Student: Which surface of the target, Dixin from Protostomia, does this antibody Fv cover?

The target sequence: MERTSTCNNTDGTINKKEKRCSNASNEPFTKVIYFTDRTVTPFMSCINKRLGDVTLRDFKTLFDRPGNFRFHFKSHDPEYGLVKEEILNDDDSLPGVDGKIIAWVEEDLD

The starting binder: VH: QVQLVQSGAEVKKPGSSVKVSCKASGGTSDNYAISWVRQAPGQGLEWMGRIIPIIDMANYAQKFQGRVTITADKSTSTAYMELSSLRSEDTAVYYCAREDLGPPSIGGDGGMDVWGQGTAVTVSS VL: DIQMTQSPSSLSASVGDRVTITCRASQSISRYLSWYQQKPGKAPKLLIYAASRLQSGVPSRFSGSGSGTDFTLTITSLQPEDFATYYCQQDSKLPITFGQGTKVEIK

Co-folded model of the target and the binder:
């Protein structure tokens, strides 16, 4: 990174134009890019854990919306290559691609 | 402050290709989508496609699928649009435009907030 | 594709007038609508995003409203620099689409 930036997962007090999340204390973090049903432009934020430690519960805390949702994550499948993998259990770790979590959040209207 | 600077005007023959560049200056991050939008003389704005470099995703309007390729070079902060099999109706000004990515309450609500100056492409028969 | 239809296609107005431009989407786009101003020979400039949010540096005489399919851009006291063409744009679904434009001219 050419510049220091701050994480945008706080209550909108951080400059929206500046950056991907980072942390001056060198604590681990994972970039999260996610799409919703409502718009074609994804949102970008971060979770202050290394990729292997990020769970669906962590993502739901970031997303923080009322309602029922389904969550799919970009993942490498040994047979089919890049796929969207649905994660159901809050304690399951999330897959990543190139060190990032890429997600699709769908409203579950059932 | 971020600016998008595009390559210069081009005159092309039918059947050829054009590749337009769009370089970000004044501080760069991976937190943007780059769209390409064209405007024929006296006409409105037409979205051609976009790239989201951080996730290596490109999307194209169906009208241009198969003729347009949009790429990005992160090391030079430059996006490219290449349009092939040019015809006279491709005569237009081609703009790149940038949309900030961010959390829903801040920057991720849409809007192309920075535009290049435009690149005029003339396809002469 | 989502069609965006602006009304009127053109209008004539005087400095100080209140100008209202409408934009209708062929299906719901929630609040994912932006307004742009374009002057001849220049790139478009973002005025309003998310239907009603004013872009930084844009005068407060510009405002946007609406949700779903019907949206409005209002200029409460038209200034000489506001004579331009205005476009709405949705980004709810791909492909991203623009309205056909509304030209605001000196009366």
């Amino acid at each position: 990174m050419e510049r220091t930036s701050t994480c945008n997962n706080t209550d909108g007090t951080i400059n929206k134009k500046e950056k991907r999340c980072s942390n001056a204390s060198n604590e681990p973090f994972t970039k999260v890019i996610y799409f919703t049903d409502r718009t074609v432009t994804p949102f970008m934020s971060c979770i202050n854990k290394r990729l292997g430690d990020v769970t669906l519960r962590d993502f739901k805390t970031l997303f923080d919306r009322p309602g029922n949702f389904r969550f799919h994550f970009k993942s490498h499948d040994p047979e089919y290559g890049l796929v969207k993998e649905e994660i159901l259990n809050d304690d399951d770790s999330l897959p990543g691609v190139d060190g990032k979590i890429i997600a699709w959040v769908e409203e579950d209207l059932d | 402050q971020v600016q998008l600077v595009q390559s210069g005007a081009e005159v092309k023959k039918p059947g050829s290709s054009v590749k337009v560049s769009c370089k970000a200056s004044g501080g760069t991050s991976d937190n943007y989508a780059i769209s390409w939008v064209r405007q024929a003389p006296g006409q409105g704005l037409e979205w051609m496609g976009r790239i989201i470099p951080i996730i290596d995703m490109a999307n194209y309007a169906q009208k241009f699928q198969g003729r347009v390729t949009i790429t990005a070079d992160k090391s030079t902060s430059t996006a490219y649009m290449e349009l092939s099999s040019l015809r006279s109706e491709d005569t237009a000004v081609y703009y790149c435009a940038r949309e900030d990515l961010g959390p829903p309450s801040i920057g991720g609500d849409g809007g192309m907030d920075v535009w290049g100056q435009g690149t005029a492409v003339t396809v002469s028969s | 594709d989502i069609q965006m239809t602006q009304s009127p296609s053109s209008l004539s107005a005087s400095v100080g007038d209140r100008v209202t431009i409408t934009c209708r989407a062929s299906q719901s786009i929630s609040r994912y609508l932006s307004w742009y101003q374009q002057k001849p020979g220049k790139a478009p400039k973002l005025l309003i995003y998310a239907a009603s949010r004013l872009q930084s540096g844009v005068p407060s005489r510009f405002s946007g409203s609406g949700s779903g399919t019907d949206f409005t851009l209002t200029i409460t006291s038209l200034q000489p620099e506001d004579f331009a063409t205005y476009y709405c744009q949705q980004d709810s679904k791909l492909p991203i689409t623009f309205g056909q434009g509304t030209k605001v001219e000196i009366k």

Tutor: It covers a loop from Arg38 to Pro42 and neighbouring strands bearing Ile33, Phe35, Phe43, Met44 and Ile102. HC and LC mark the binder's heavy and light chains, each numbered sequentially. All structures and outcomes here are computed predictions, with nothing measured in a lab. Each variant is compared with the incumbent, the best design so far.

Student: LC Ile96 rests against target Val40. How would affinity compare with LC I96Y?

Tutor: Predicted affinity is far lower. The variant cannot be placed reliably on the target, so no contacts explain the drop. Perhaps tyrosine is too bulky here.

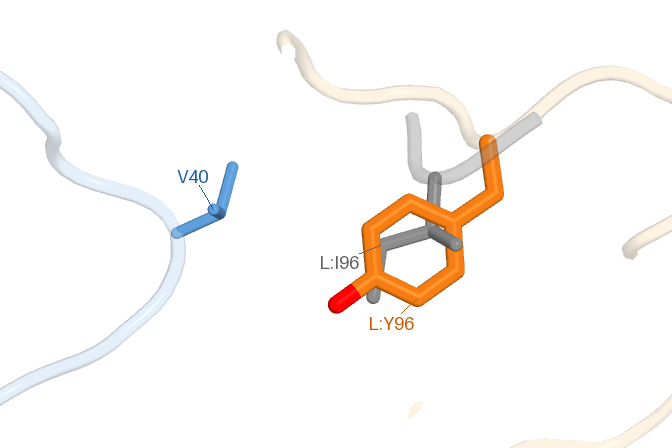
LC I96Y beside target Val40, with the old side chain gray, the new one orange and target residues blue. Throughout, dashed lines are the polar contacts of just the one model drawn; a bond that most other predictions lack is treated as absent in the text.

Student: HC Leu101 lies on target Pro42. Would HC L101E make the complex more or less stable?

Tutor: Less stable, as modelled. The binder shifts, the glutamate only grazes target Lys19, and HC Glu99 loses its hydrogen bond to target Thr41. A charged group probably cannot replace the nonpolar cover over the proline.

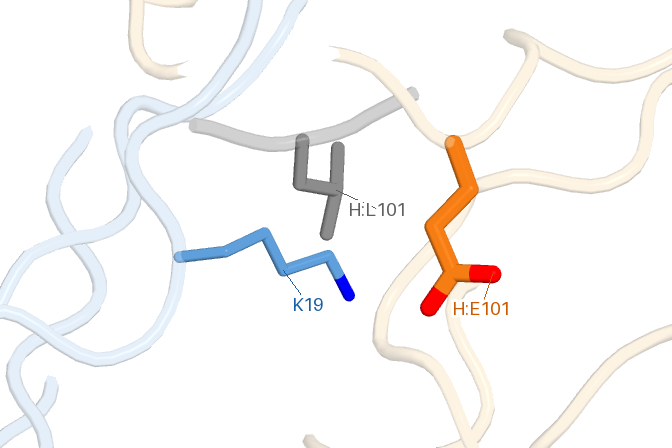
HC L101E near target Lys19, with the old binder overlaid on the new pose.

Student: LC Asp91 hydrogen-bonds through its backbone to target Thr39 and Val40. Is complex formation favoured by LC D91M?

Tutor: It is predicted to be favoured, and this variant becomes the incumbent. The pose shifts but both bonds persist, so the contacts don't explain the gain. Removing a charge may make this spot easier to bury.

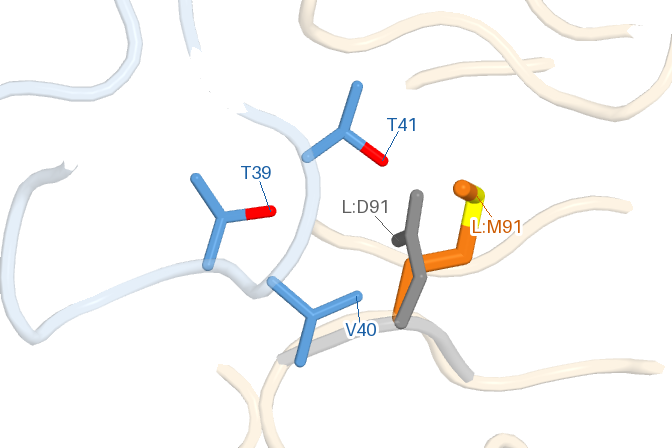
LC D91M with target Thr39, Val40 and Thr41, the old binder overlaid on the new pose.

Student: LC Ser30 has no lasting contact with the target. Does LC S30W help or hurt?

Tutor: It helps predicted binding and is carried forward. The tryptophan reaches target Arg38, plausibly because a broad aromatic ring suits arginine's flat, positive end.

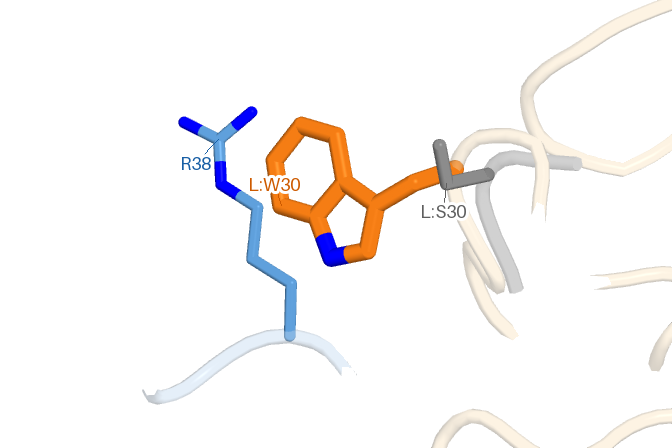
LC S30W beside target Arg38.

Student: LC Leu94 touches target Val40. Does LC L94F improve complementarity?

Tutor: No, modelled binding is about unchanged, so leucine stays. Phenylalanine meets the same valine and apparently does the same job, although some heavy-chain contacts rearrange.

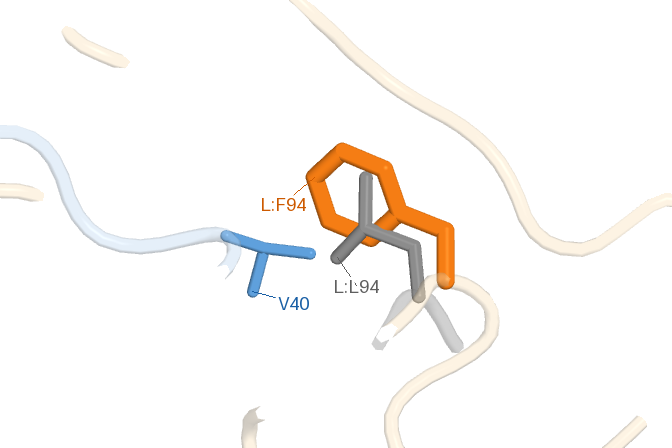
LC L94F beside target Val40.

Student: HC Ile55 sits against target Ile33, Phe35 and Ile102. What affinity would you expect with HC I55W?

Tutor: Far lower predicted affinity. Tryptophan keeps target Ile33 and Ile102 and adds Val32, Met44 and Lys100, but leaves Phe35. The binder shifts, and HC Ile54 loses target Lys100. The ring seems too large for this patch, so touching more residues need not mean fitting better.

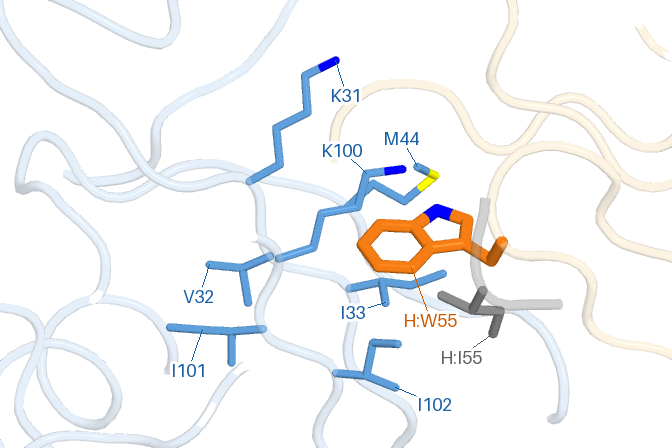
HC I55W among target Val32, Ile33, Met44, Lys100 and Ile102.

Student: Back to HC Leu101, on target Pro42. How stable would the complex be with HC L101G?

Tutor: Less stable in the prediction. Glycine only brushes target Thr41, Pro42 and Phe43, and in the shifted pose HC Asn31 leaves target Met44. As with glutamate, losing the nonpolar cover is the likely cost.

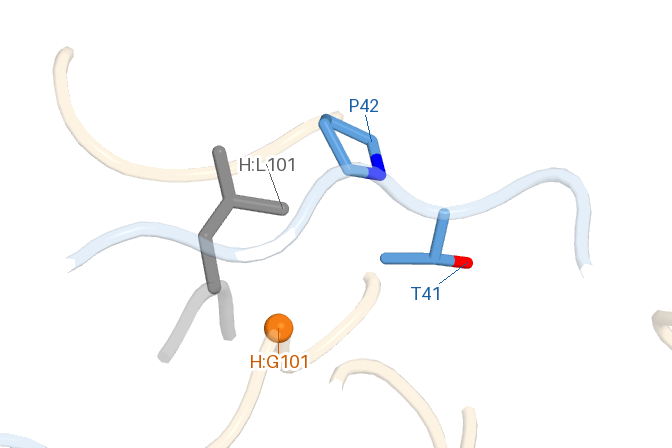
HC L101G with target Thr41 and Pro42, the old binder overlaid on the new pose.

Student: And is complex formation favoured if HC L101W replaces that leucine on the proline?

Tutor: It is computed to be about unaffected, so leucine remains. The pose adjusts, with tryptophan lying against target Thr41 and Pro42. Together, these variants suggest that the position needs a sizeable hydrophobic side chain but gains nothing from extra bulk.

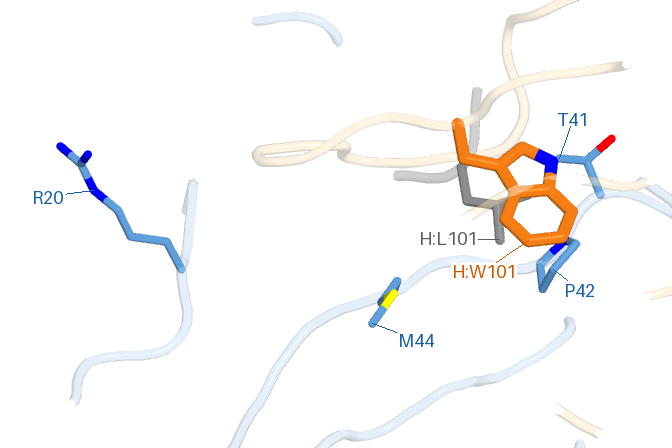
HC L101W with target Arg20, Thr41, Pro42 and Met44.

Student: LC Tyr32 leans on target Arg38 and Thr39. Does LC Y32F help or hurt?

Tutor: Neither, by the prediction, and tyrosine stays. Phenylalanine keeps both contacts, suggesting that the ring matters more than the hydroxyl.

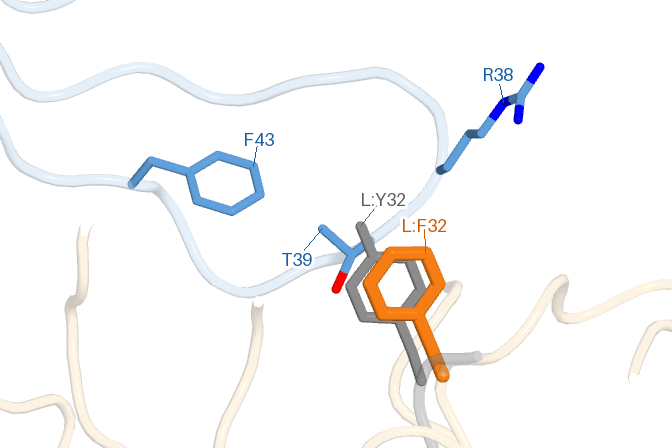
LC Y32F with target Arg38, Thr39 and Phe43.

Student: Does HC I55L improve the fit where isoleucine meets target Ile33, Phe35 and Ile102?

Tutor: No, predicted binding is much the same, and isoleucine is retained. Leucine touches the same residues. Set beside tryptophan, this suggests that size matters more here than branching.

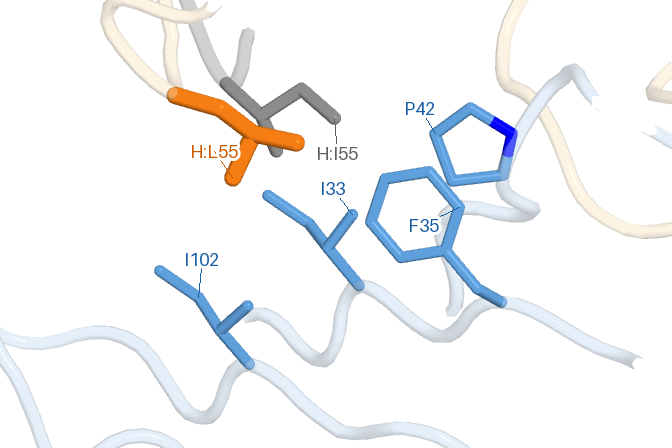
HC I55L with target Ile33, Phe35, Pro42 and Ile102.

Student: The incumbent's LC Trp30 lies against target Arg38. How would affinity compare with LC W30R?

Tutor: Expected affinity is lower, so tryptophan stays. The binder shifts, and the new arginine still touches target Arg38 but brings two positive charges together. Repulsion and the loss of the aromatic face probably both contribute.

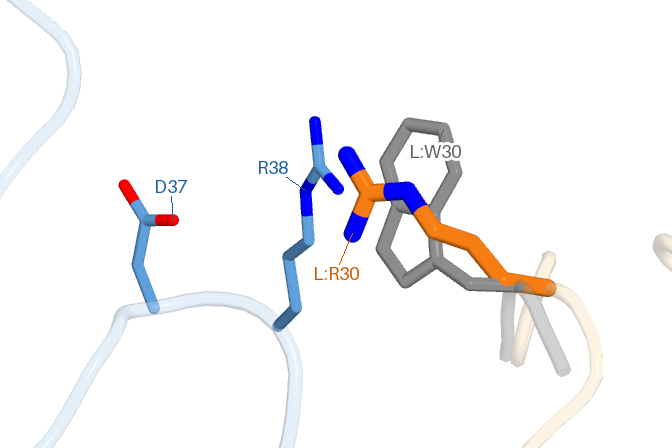
LC W30R beside target Asp37 and Arg38.

Student: HC Asp100 forms a salt bridge with target Arg20. Would HC D100S make the complex more or less stable?

Tutor: About equally stable, as modelled, and the mutation is not kept. The pose shifts and serine merely skims target Thr41. The lost bridge apparently contributes little, as is common for ion pairs exposed to water.

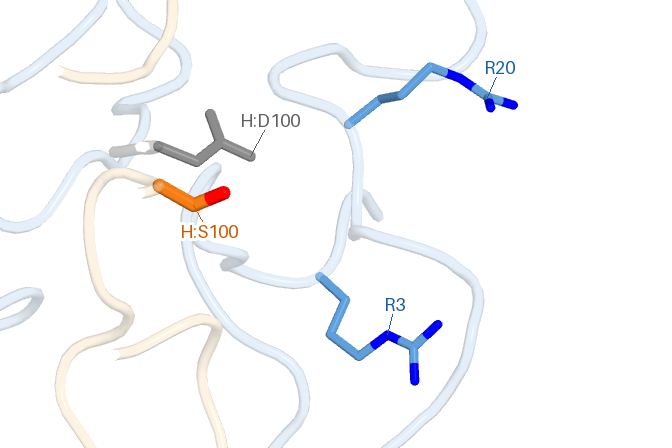
HC D100S with target Arg3 and Arg20.

Student: LC Lys93 only grazes target Asp37 and Val40. Is complex formation favoured or disfavoured by LC K93D?

Tutor: Neither, in the prediction, so lysine remains. Aspartate makes only glancing contact with target Val40. This side chain is probably too peripheral for its charge to matter.

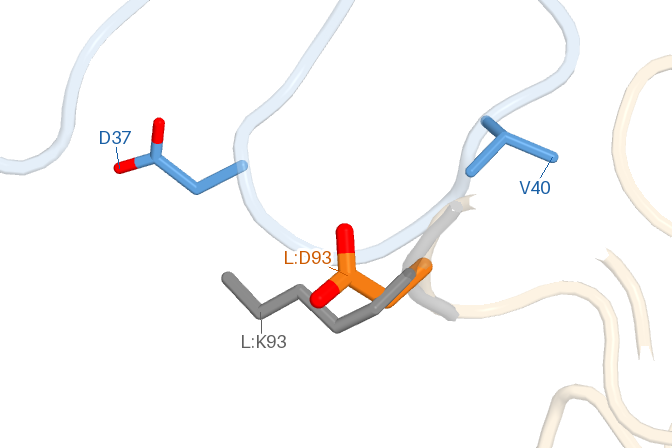
LC K93D near target Asp37 and Val40.

Student: HC Pro103 lightly brushes target Glu18, Phe43 and Met44. Does HC P103D help or hurt?

Tutor: It helps predicted binding, and the variant becomes the incumbent. Aspartate itself scarcely reaches target Lys17 and Phe43, but the binder resettles: HC Ile54 now meets target Lys31, HC Glu99 presses against target Thr41, and HC Leu101 reaches target Met44. HC Asp109 leaves target Phe43, while HC Asp56 moves away from the like charge of target Asp98. The gain may come from freeing the loop from proline's rigidity, or from placing an acid near a lysine.

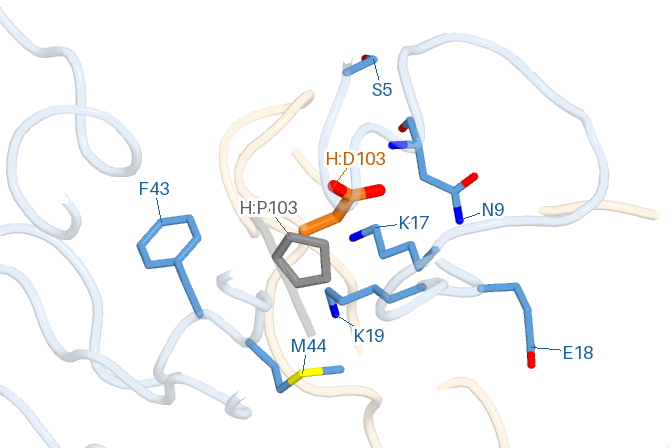
HC P103D with target Lys17, Glu18, Lys19, Phe43 and Met44.

Student: LC Tyr49, in the framework, makes no consistent target contact. Does LC Y49R improve complementarity?

Tutor: No, computed binding is about unchanged, and tyrosine stays. The pose shifts and LC Met91 settles against target Val40, but the arginine finds no regular partner, probably because it is too far away.

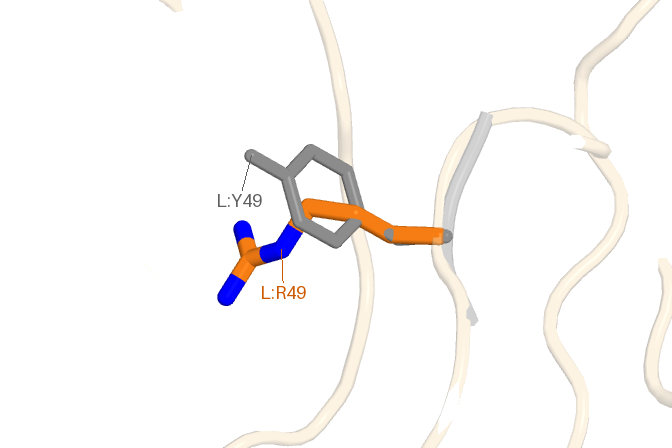
LC Y49R, with the old binder overlaid on the new pose.

Student: Which design comes out best overall?

Tutor: The one carrying LC S30W/D91M and HC P103D. Its predicted binding is far better than the starting design's, and its interface is modelled with confidence.

Its sequence: VH: QVQLVQSGAEVKKPGSSVKVSCKASGGTSDNYAISWVRQAPGQGLEWMGRIIPIIDMANYAQKFQGRVTITADKSTSTAYMELSSLRSEDTAVYYCAREDLGDPSIGGDGGMDVWGQGTAVTVSS VL: DIQMTQSPSSLSASVGDRVTITCRASQSIWRYLSWYQQKPGKAPKLLIYAASRLQSGVPSRFSGSGSGTDFTLTITSLQPEDFATYYCQQMSKLPITFGQGTKVEIK

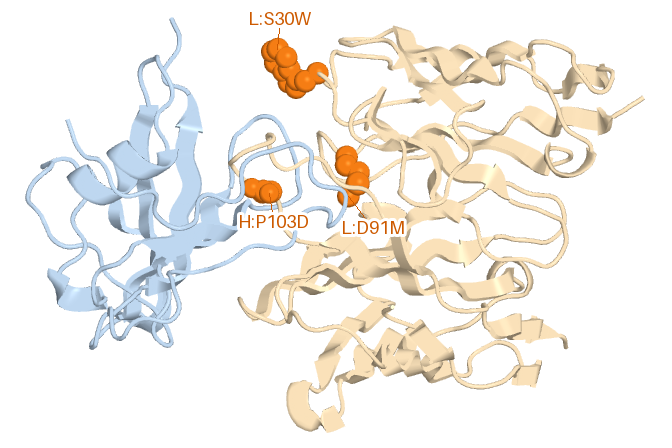
The whole final complex, with the target pale blue, the binder pale orange and the side chains of LC S30W/D91M and HC P103D as orange spheres.

Student: So what does this target want from a binder?

Tutor: On the target's strands, the predictions favour a medium aliphatic side chain at HC 55, against Ile33, Phe35 and Ile102. Along its loop, they favour a sizeable hydrophobic residue at HC 101 over Pro42, aromatic rings at LC 30 and 32 against Arg38, and nonpolar side chains at LC 94 and 96 around Val40. They also prefer methionine to aspartate at LC 91 and aspartate to proline at HC 103, for less certain reasons.

In the model, hydrogen bonds from HC Arg50, Glu99 and Gly102 and LC Met91 and Ser92 hold the target's stretch from Arg38 to Met44, while HC Asp109 pairs with target Lys17.

The predictions disfavour large rings at HC 55 and LC 96, glycine or an acid at HC 101, and a positive charge at LC 30 facing target Arg38.